Mutating a nanobody against a bacterial VOC family protein

The target is a bacterial VOC family protein with this sequence: MAVKPIPEGYPQVSPYLIVPDVPRLIDFLTQAFGATEIQRHEDSAGAVAHAEVRIGDSVIMMGGTTDQWPPFPGAVYVYVEDVDAAYRRALETGATSLNEPADQFYGDRCAGVKDTNGNMWFIGTRIEDLSKEEMARRNKVEMEKRAQAAAKAAPPAT

The starting nanobody, numbered sequentially like the target, is: QVQLQESGGGLVQPGGSLRLSCAASGSTSSILFFGWYRQAPGKQREQVATIFSSGSTRYADSVKGRFTISRDNAKNTVYLQMNSLKPEDTAVYYCNAGYNDSEGKYKDSWGQGTQVTVSS

Co-folded model of the target and the binder:
């Protein structure tokens, strides 16, 4: 069979996370998001040098830290069916909360966690589809709210 | 599509041992991990132990060194060996499994629970 430049089952773009504890990252992704292992490659000392997991239609790649490849924390946004359940599972695997689940003006219910390797995971469930016009309107209202809050907190101009 | 049934709970003296079992049925080849949770009256449910399909295990600090999670893939059964039991281990213990359903959606299943009582 002919070689495919973009292998079947892989998206064109995949995050690559460099972490001190690859097995723990795999366990976190499995319990939080239902990730399934695609590949795992160990070095001569038995440490995991490279791994890949699938979450739905996407792939997360990862590698262990070395002298040449220091830790490189990432930030990833993950859409899930139920953000409240995913957030709970993430905390149960040892992640710490960045933001509790909350409805956002842009139509997602969103939460944030930091895993034990230091990566940030923003977790969202789309709860409302917005037209471009409604999104623009809500964005304007939100920016006005933030400007008013900033002005209220600022010292009076002299 | 994954059903879980716990067994092995009961009354035990402090310092004693129990072995909980959790039999899985249904679409068991799609199971990514098994977990044991517990809930004491008036408390939030807490994770006790997890075993992943890779064989990796994780434990709550309160049970580490006393409890051991294991699985028998041929029987689709997960076990929790509980040694050196203390009164604070008294709770309903729940088996949990995470899996991807036939549509590729990530879900979990829960057993009905089995009571463990460490006698006062």
């Amino acid at each position: 069979m002919a070689v495919k430049p973009i292998p079947e089952g892989y998206p064109q773009v995949s995050p690559y996370l460099i972490v001190p504890d690859v097995p723990r990252l795999i366990d976190f992704l499995t319990q939080a998001f239902g990730a399934t292992e695609i590949q795992r490659h160990e070095d001569s000392a038995g440490a995991v040098a490279h791994a890949e997991v699938r979450i739905g239609d996407s792939v997360i790649m990862m590698g262990g830290t070395t002298d040449q490849w220091p830790p490189f924390p990432g930030a990833v946004y993950v859409y899930v069916e139920d953000v409240d359940a995913a957030y709970r599972r993430a905390l149960e695997t040892g992640a710490t909360s960045l933001n509790e689940p909350a409805d956002q003006f842009y139509g997602d219910r969103c939460a944030g966690v930091k895993d034990t390797n230091g990566n940030m995971w923003f977790i969202g469930t789309r709860i409302e589809d917005l037209s471009k016009e409604e999104m623009a309107r809500r964005n304007k209202v939100e920016m006005e709210k933030r400007a008013q809050a900033a002005a209220k907190a600022a010292p009076p101009a002299t | 599509q994954v059903q879980l049934q716990e067994s092995g709970g009961g009354l035990v003296q402090p310092g004693g041992s129990l072995r909980l079992s959790c039999a899985a049925s249904g679409s068991t080849s799609s199971i990514l991990f098994f977990g044991w949770y517990r809930q004491a009256p008036g408390k939030q449910r807490e994770q006790v132990a997890t075993i992943f399909s890779s064989g990796s295990t994780r434990y709550a600090d309160s049970v580490k060194g006393r409890f051991t999670i294991s699985r028998d893939n041929a029987k689709n059964t997960v076990y929790l060996q509980m040694n050196s039991l203390k009164p604070e281990d008294t709770a309903v213990y729940y088996c949990n499994a995470g899996y991807n359903d036939s549509e590729g959606k990530y879900k979990d299943s829960w057993g009905q629970g089995t009571q463990v009582t460490v006698s006062s």

All structures and binding outcomes here are computed predictions, and none has been tested by experiment.

What does p.Arg58Asp do to the starting design? It is predicted to destabilize the complex strongly. In CDR2, Arg58 lies against the target's Arg24, placing like charges together. Aspartate might seem a remedy, yet the variant has no reliable binding pose. The contacts do not explain this, and the start remains the working design.

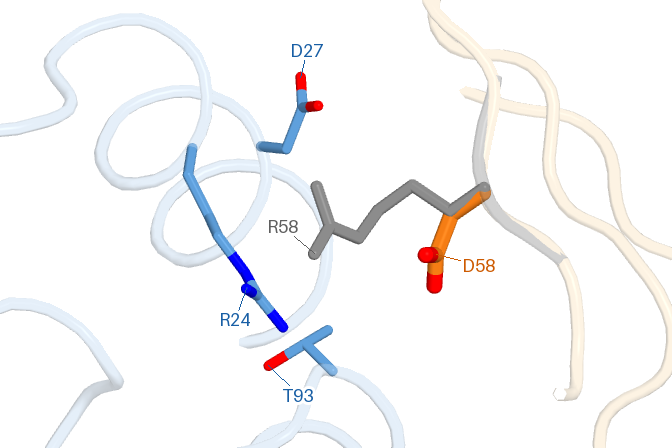
Position 58 in p.Arg58Asp, overlaid on the earlier pose near target Arg24, Asp27 and Thr93, with the old side chain gray, the new orange and target residues blue. Throughout, dashed lines are the polar contacts of just the one model drawn; the discussion ignores those that don't recur across predictions.

How does p.Leu32Phe + p.Arg58Lys + p.Lys105Asn fare? It is computed to be highly unfavorable and is discarded. Leu32 in CDR1 rests on target Thr30 and Gly34, and Lys105 in CDR3 on target Glu81. The variant enlarges the first and neutralizes the second, while keeping a positive charge at 58. With no dependable pose, no single mutation can be blamed.

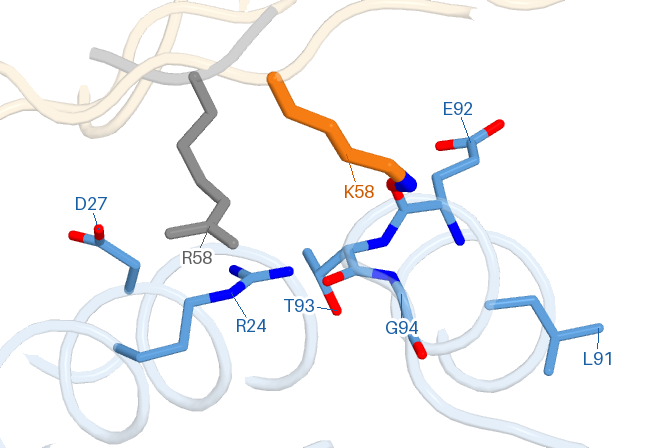
The p.Arg58Lys site with target Arg24, Asp27, Glu92 and Thr93.

What follows from p.Leu32Tyr + p.Ser56Arg? Strong destabilization is predicted, so the working design stands. Ser56 in CDR2 hydrogen-bonds to target Asp27. Arginine could in principle pair with that acid, but it is much longer, and tyrosine adds bulk at 32. Either might spoil the fit, and the model cannot place this variant with confidence.

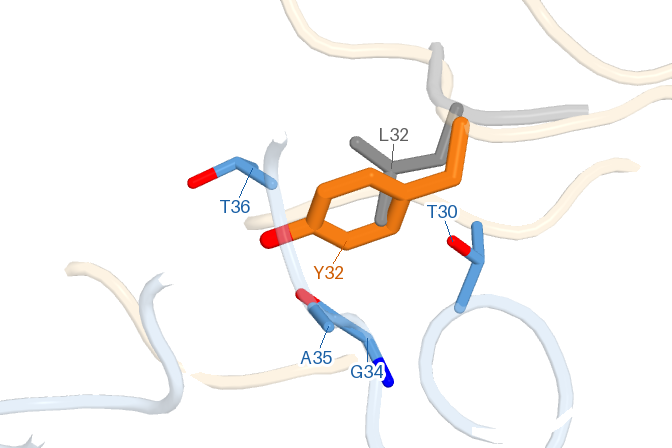
An overlay of p.Leu32Tyr on the earlier pose, beside target Thr30, Gly34 and Thr36.

Where does p.Phe52Met + p.Ser54Asp + p.Asn100Phe lead? This variant is computed to be very unfavorable and is dropped, its pose uncertain. In CDR2, Phe52 covers target Asp27 and Thr30, while Ser54 grazes Asp27 and Arg40. In CDR3, Asn100 hydrogen-bonds to the backbone of target Gly34. Phenylalanine's side chain cannot make that bond, and Asp54 may repel Asp27, but these effects are not separated.

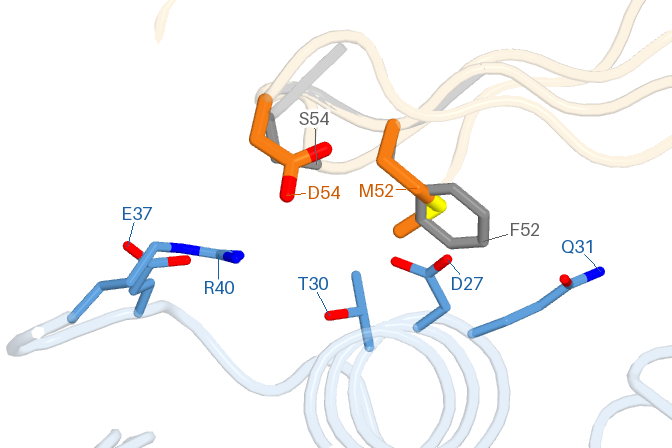
Mutations p.Phe52Met and p.Ser54Asp on the earlier pose, with target Asp27, Thr30 and Arg40.

What is the effect of p.Tyr106His? It is computed to be about neutral, and the working design keeps tyrosine. This CDR3 residue hydrogen-bonds to the backbone of target Gln31 and lies against target Gln31, Phe33, Gly34 and Arg89. Histidine preserves all of this except the packing on Gln31, suggesting that a smaller ring suffices.

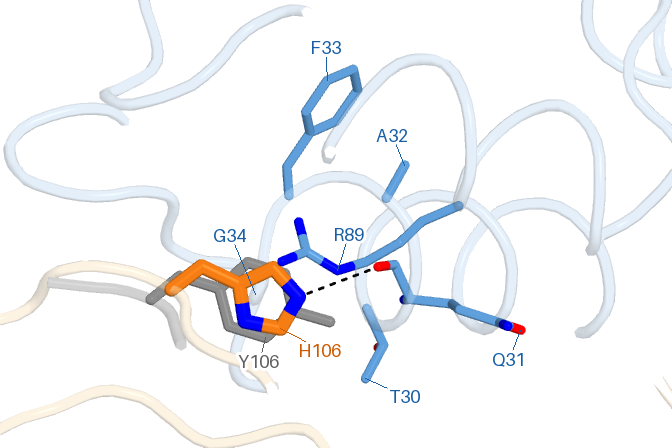
The p.Tyr106His site among target Gln31, Phe33, Gly34 and Arg89.

How does the complex respond to p.Leu32Asp? The mutation is predicted to destabilize it severely and is not kept. No credible pose remains. Leucine offers a nonpolar surface to target Thr30 and Gly34, whereas aspartate probably pays to shed water there without finding a positive partner.

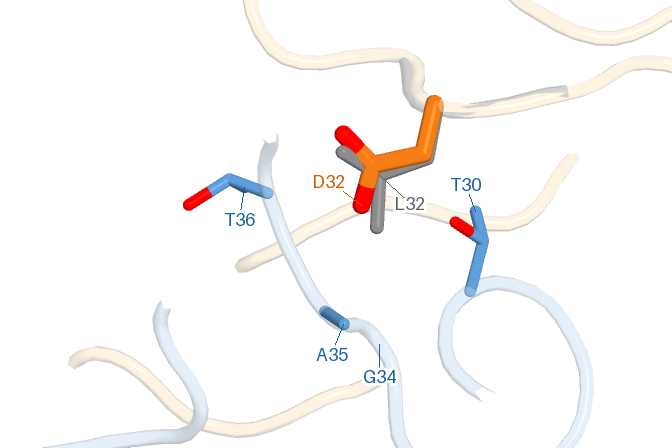
An overlay of p.Leu32Asp on the earlier pose, near target Thr30 and Gly34.

And what of p.Leu32Gln? It too is computed to be highly unfavorable, so leucine stays. Glutamine is uncharged and closer to leucine in size, yet its pose is also unreliable. Charge alone therefore cannot explain both results, and the patch at target Thr30 and Gly34 seems to prefer a nonpolar neighbor.

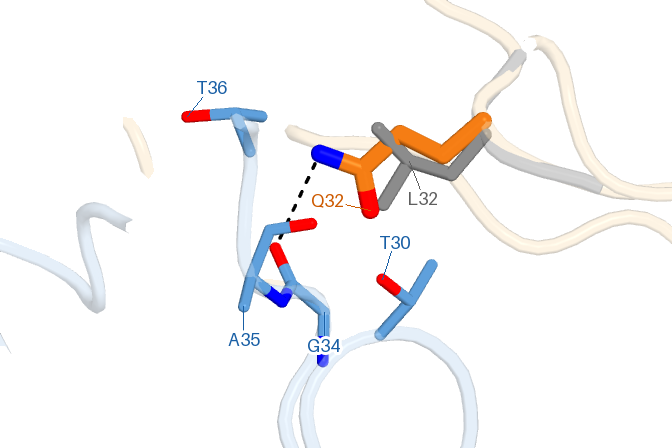
The p.Leu32Gln site beside target Thr30, Gly34 and Thr36.

What happens with p.Ser54Gln + p.Asn100Asp + p.Tyr106His? The prediction is a large destabilization, with no trustworthy pose, and the variant is set aside. His106 was tolerated alone, so suspicion falls on the others. Gln54 needs more room near target Asp27, and Asp100 lacks the amide that can donate a hydrogen bond to the backbone of target Gly34.

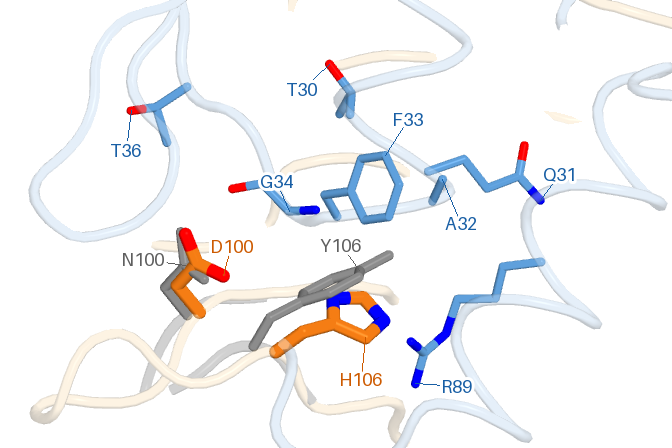
Mutations p.Tyr106His and p.Asn100Asp on the earlier pose, with target Gln31, Gly34 and Arg89.

How does p.Tyr106Arg + p.Asp108Tyr compare with the working design? It is computed to be much less favorable and is discarded. Asp108 in CDR3 forms salt bridges with Arg88 and Arg89 on a target helix. The variant removes that acid and adds a positive charge where Tyr106 met Arg89. The charge mismatch is a plausible cause, though there is no reliable pose to confirm it.

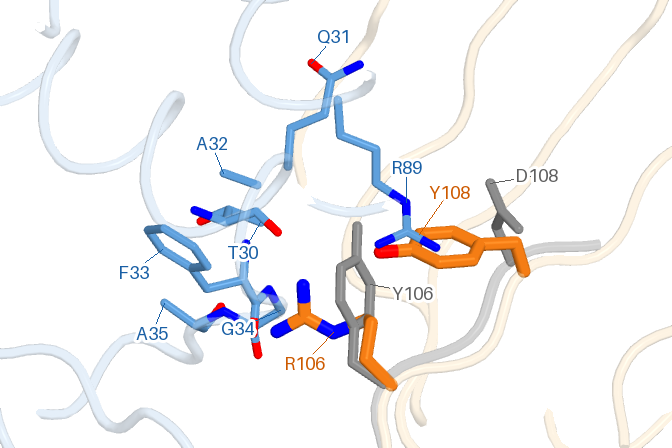
Mutations p.Tyr106Arg and p.Asp108Tyr on the earlier pose, near target Phe33, Gly34 and Arg89.

What comes of p.Phe33His + p.Asp108Ser? The pair is predicted to destabilize the complex greatly and is not retained. The binder's Phe33, in CDR1, sits against target Thr30 and Gln31. Histidine makes that ring more polar, and serine cannot form the salt bridges to the target's arginines. Either could explain why no convincing pose emerges.

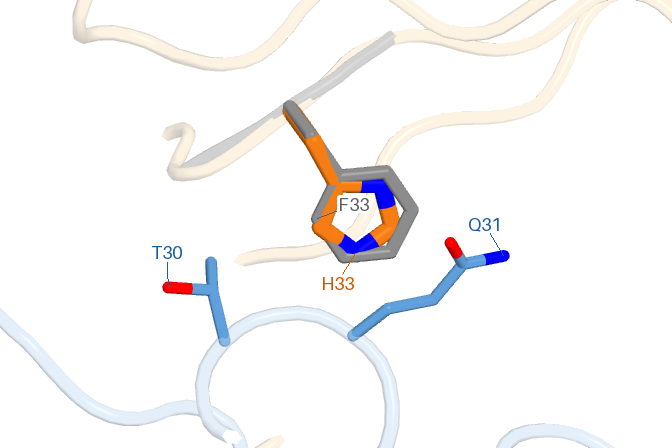
An overlay of p.Phe33His on the earlier pose, with target Thr30 and Gln31.

What does p.Phe33Trp do? It is predicted to stabilize the complex, and this variant becomes the working design. Tryptophan keeps the contacts with target Thr30 and Gln31 and also reaches Arg89. Aromatic rings pack well against arginine, so the wider coverage probably accounts for the gain.

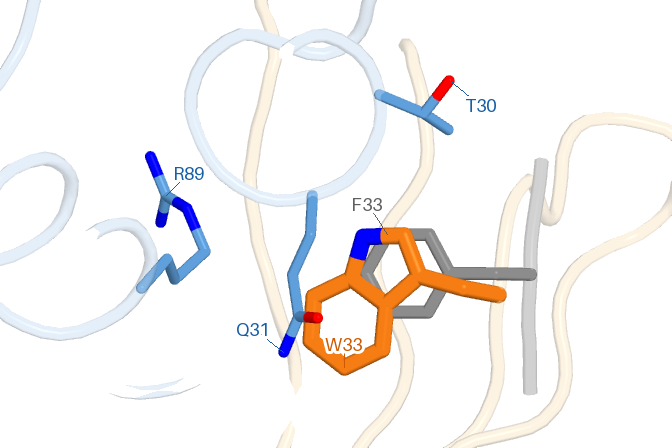
The p.Phe33Trp site with target Thr30, Gln31 and Arg89.

How does p.Phe52His fare in this background? It is computed to be strongly unfavorable, and Phe52 stays. The phenyl ring now lies across target Asp27, Thr30 and Gln31, whereas the histidine variant has no dependable pose. Although these helix residues are polar, their carbon atoms apparently favor a nonpolar cover.

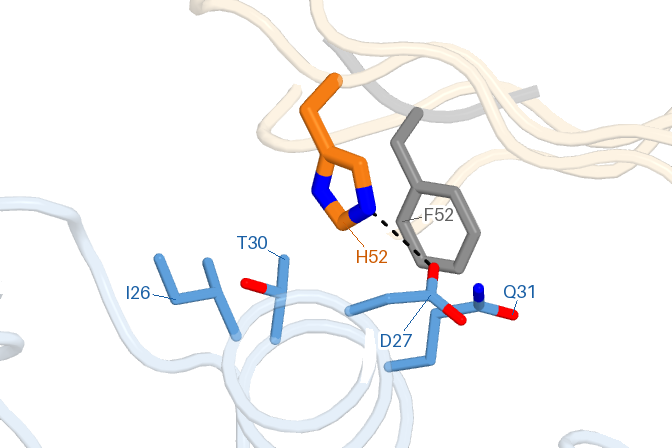
The p.Phe52His site beside target Asp27, Thr30 and Gln31.

What is the result of p.Tyr106Leu + p.Asp108Glu? The pair is computed to be favorable and joins Trp33 in the working design. Leu106 still rests on target Phe33, Gly34 and Arg89, but gives up tyrosine's packing on Gln31 and its hydrogen bonds to the backbone of Thr30 and Gln31. The binder's framework Tyr37 also loses its bond to Gln31. The longer Glu108 keeps both salt bridges and adds packing on Arg89. Better fit may outweigh the lost bonds, though neither mutation can be credited alone.

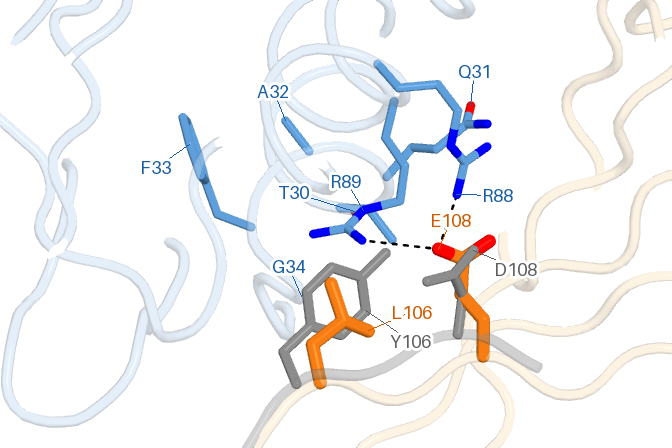
Mutations p.Tyr106Leu and p.Asp108Glu with target Phe33, Gly34, Arg88 and Arg89.

Where does p.Phe52Lys + p.Lys105Asn + p.Glu108Asp leave the complex? It is predicted to be strongly destabilized, and the working design is unchanged. Lys52 still touches target Asp27 and Thr30, and swaps packing on Gln31 for a hydrogen bond. Asn105 stays against target Glu81 but loses the salt bridge lysine had formed, and the binder's Asp101 now sits near that acid. Asp108 keeps its salt bridges without packing on Arg89, and the binder's Trp33 leaves Thr30. These losses may add up.

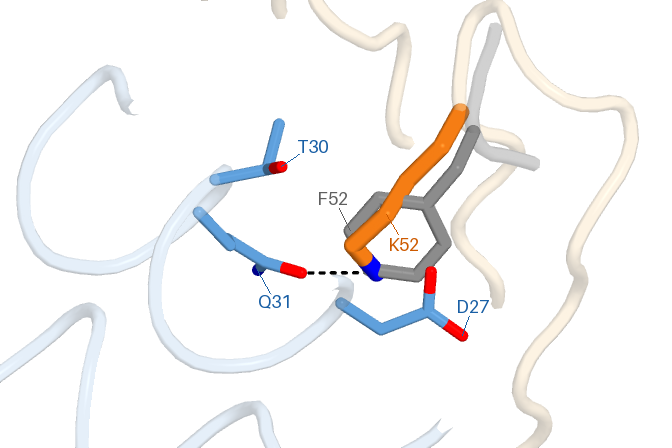
The p.Phe52Lys site with target Asp27, Thr30 and Gln31.

What about p.Trp33Met + p.Phe52Arg? This variant is computed to be very unfavorable and is dropped, with its pose unresolved. Both original rings lie against target Thr30 and Gln31. Two flexible chains, one of them charged, may cover that helix poorly, but their separate effects are unknown.

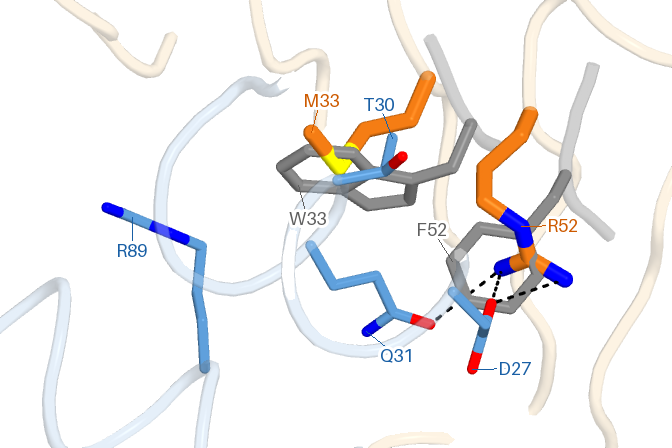
Mutations p.Trp33Met and p.Phe52Arg near target Asp27, Thr30, Gln31 and Arg89.

How does p.Trp33Phe + p.Phe52Leu + p.Lys107Arg perform? It is predicted to stabilize the complex and becomes the working design. The binder's restored Phe33 meets target Gln31 and Arg89 but not Thr30, while Leu52 covers Asp27 and Thr30 and releases Gln31. In CDR3, Arg107 brushes target Glu81, where lysine had no lasting contact. The binder's Ser54 gains a hydrogen bond to Asp27. Smaller nonpolar side chains may let CDR2 settle closer, though the gain belongs to the three mutations together.

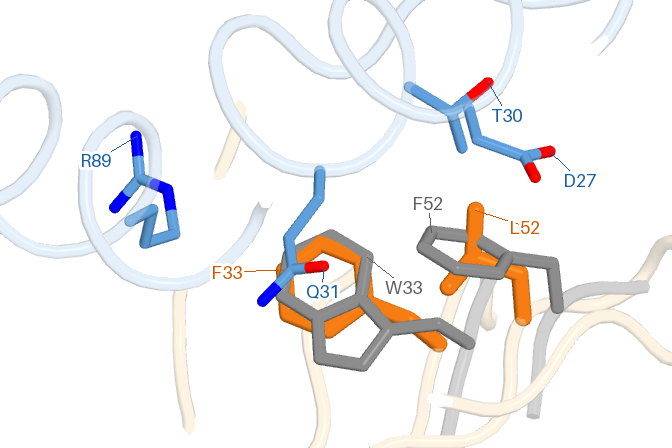
Mutations p.Trp33Phe and p.Phe52Leu with target Asp27, Thr30, Gln31 and Arg89.

What does p.Leu32Tyr do on its own? A large destabilization is predicted, so leucine remains. Leu32 rests on target Gly34, whereas tyrosine lies against Thr36 instead, and the binder's Ser54 loses its bond to Asp27. The ring may be too bulky for leucine's place and so shift the neighboring loop.

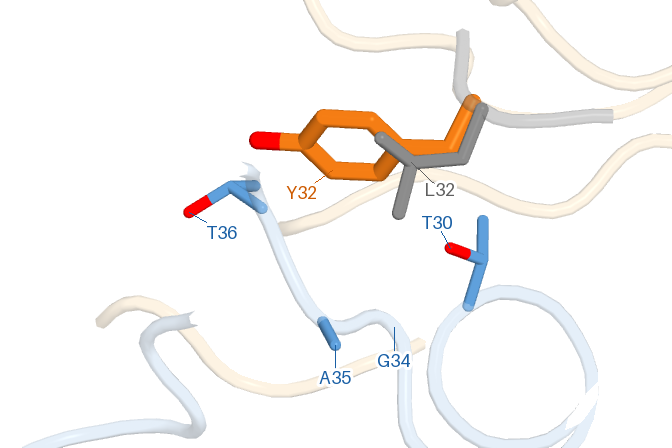
The p.Leu32Tyr site beside target Thr30, Gly34 and Thr36.

What happens with p.Leu52Tyr + p.Lys105Arg + p.Leu106Ser? The combination is computed to be highly unfavorable and is discarded, with no reliable pose. Tyrosine adds bulk and a hydroxyl near target Asp27 and Thr30, arginine changes the shape of Glu81's partner, and serine removes most of the surface meeting target Phe33, Gly34 and Arg89. Any of these could contribute.

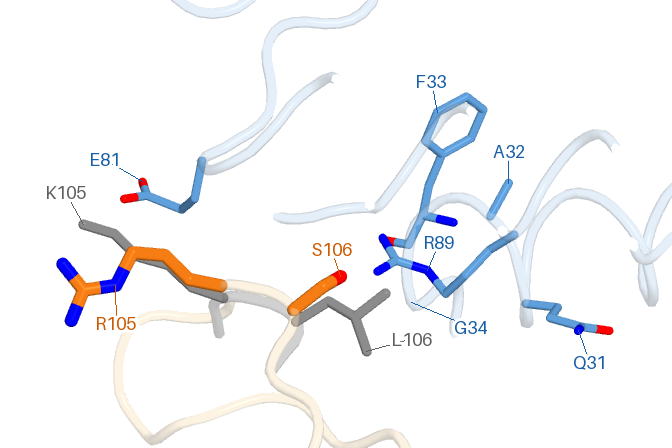
Mutations p.Leu106Ser and p.Lys105Arg on the earlier pose, with target Phe33, Gly34, Glu81 and Arg89.

The best design overall differs from the start by p.Phe52Leu + p.Tyr106Leu + p.Lys107Arg + p.Asp108Glu. It is computed to be far more favorable than the start, with a confidently modelled interface, and its sequence is: QVQLQESGGGLVQPGGSLRLSCAASGSTSSILFFGWYRQAPGKQREQVATILSSGSTRYADSVKGRFTISRDNAKNTVYLQMNSLKPEDTAVYYCNAGYNDSEGKLRESWGQGTQVTVSS

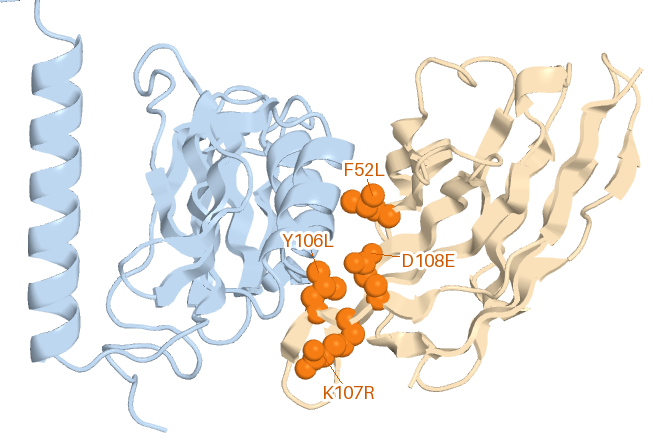
The final complex, with the target pale blue, the binder pale orange and side chains that differ from the start as orange spheres.

For this target, the predictions favor nonpolar cover from Asp27 to Gly34. On the binder, that means leucine at 32, phenylalanine or tryptophan at 33, and leucine or phenylalanine at 52. Position 106 accepts tyrosine or histidine and holds leucine in the best design.

They also favor matched charges: an acid at binder position 108, glutamate in the best design, facing target Arg88 and Arg89, and Lys105 facing target Glu81. The binder's Ser54 and Ser56 hydrogen-bond to Asp27, and its Asn100 to the Gly34 backbone. From the framework, Tyr37 bonds to target Arg88 and Glu92, and Gln47 lies against Glu92. The binder's Arg58 is worth keeping despite target Arg24 nearby, and in the final model it bonds to the backbone of target Glu92 and Thr93.

The clearest things to avoid, by these predictions, are aspartate, glutamine or tyrosine at 32, histidine at 52 and aspartate at 58. Removing the charge at 105 or 108, replacing Asn100 or putting a positive charge at 52 also looks risky, although those mutations were tried only in combinations.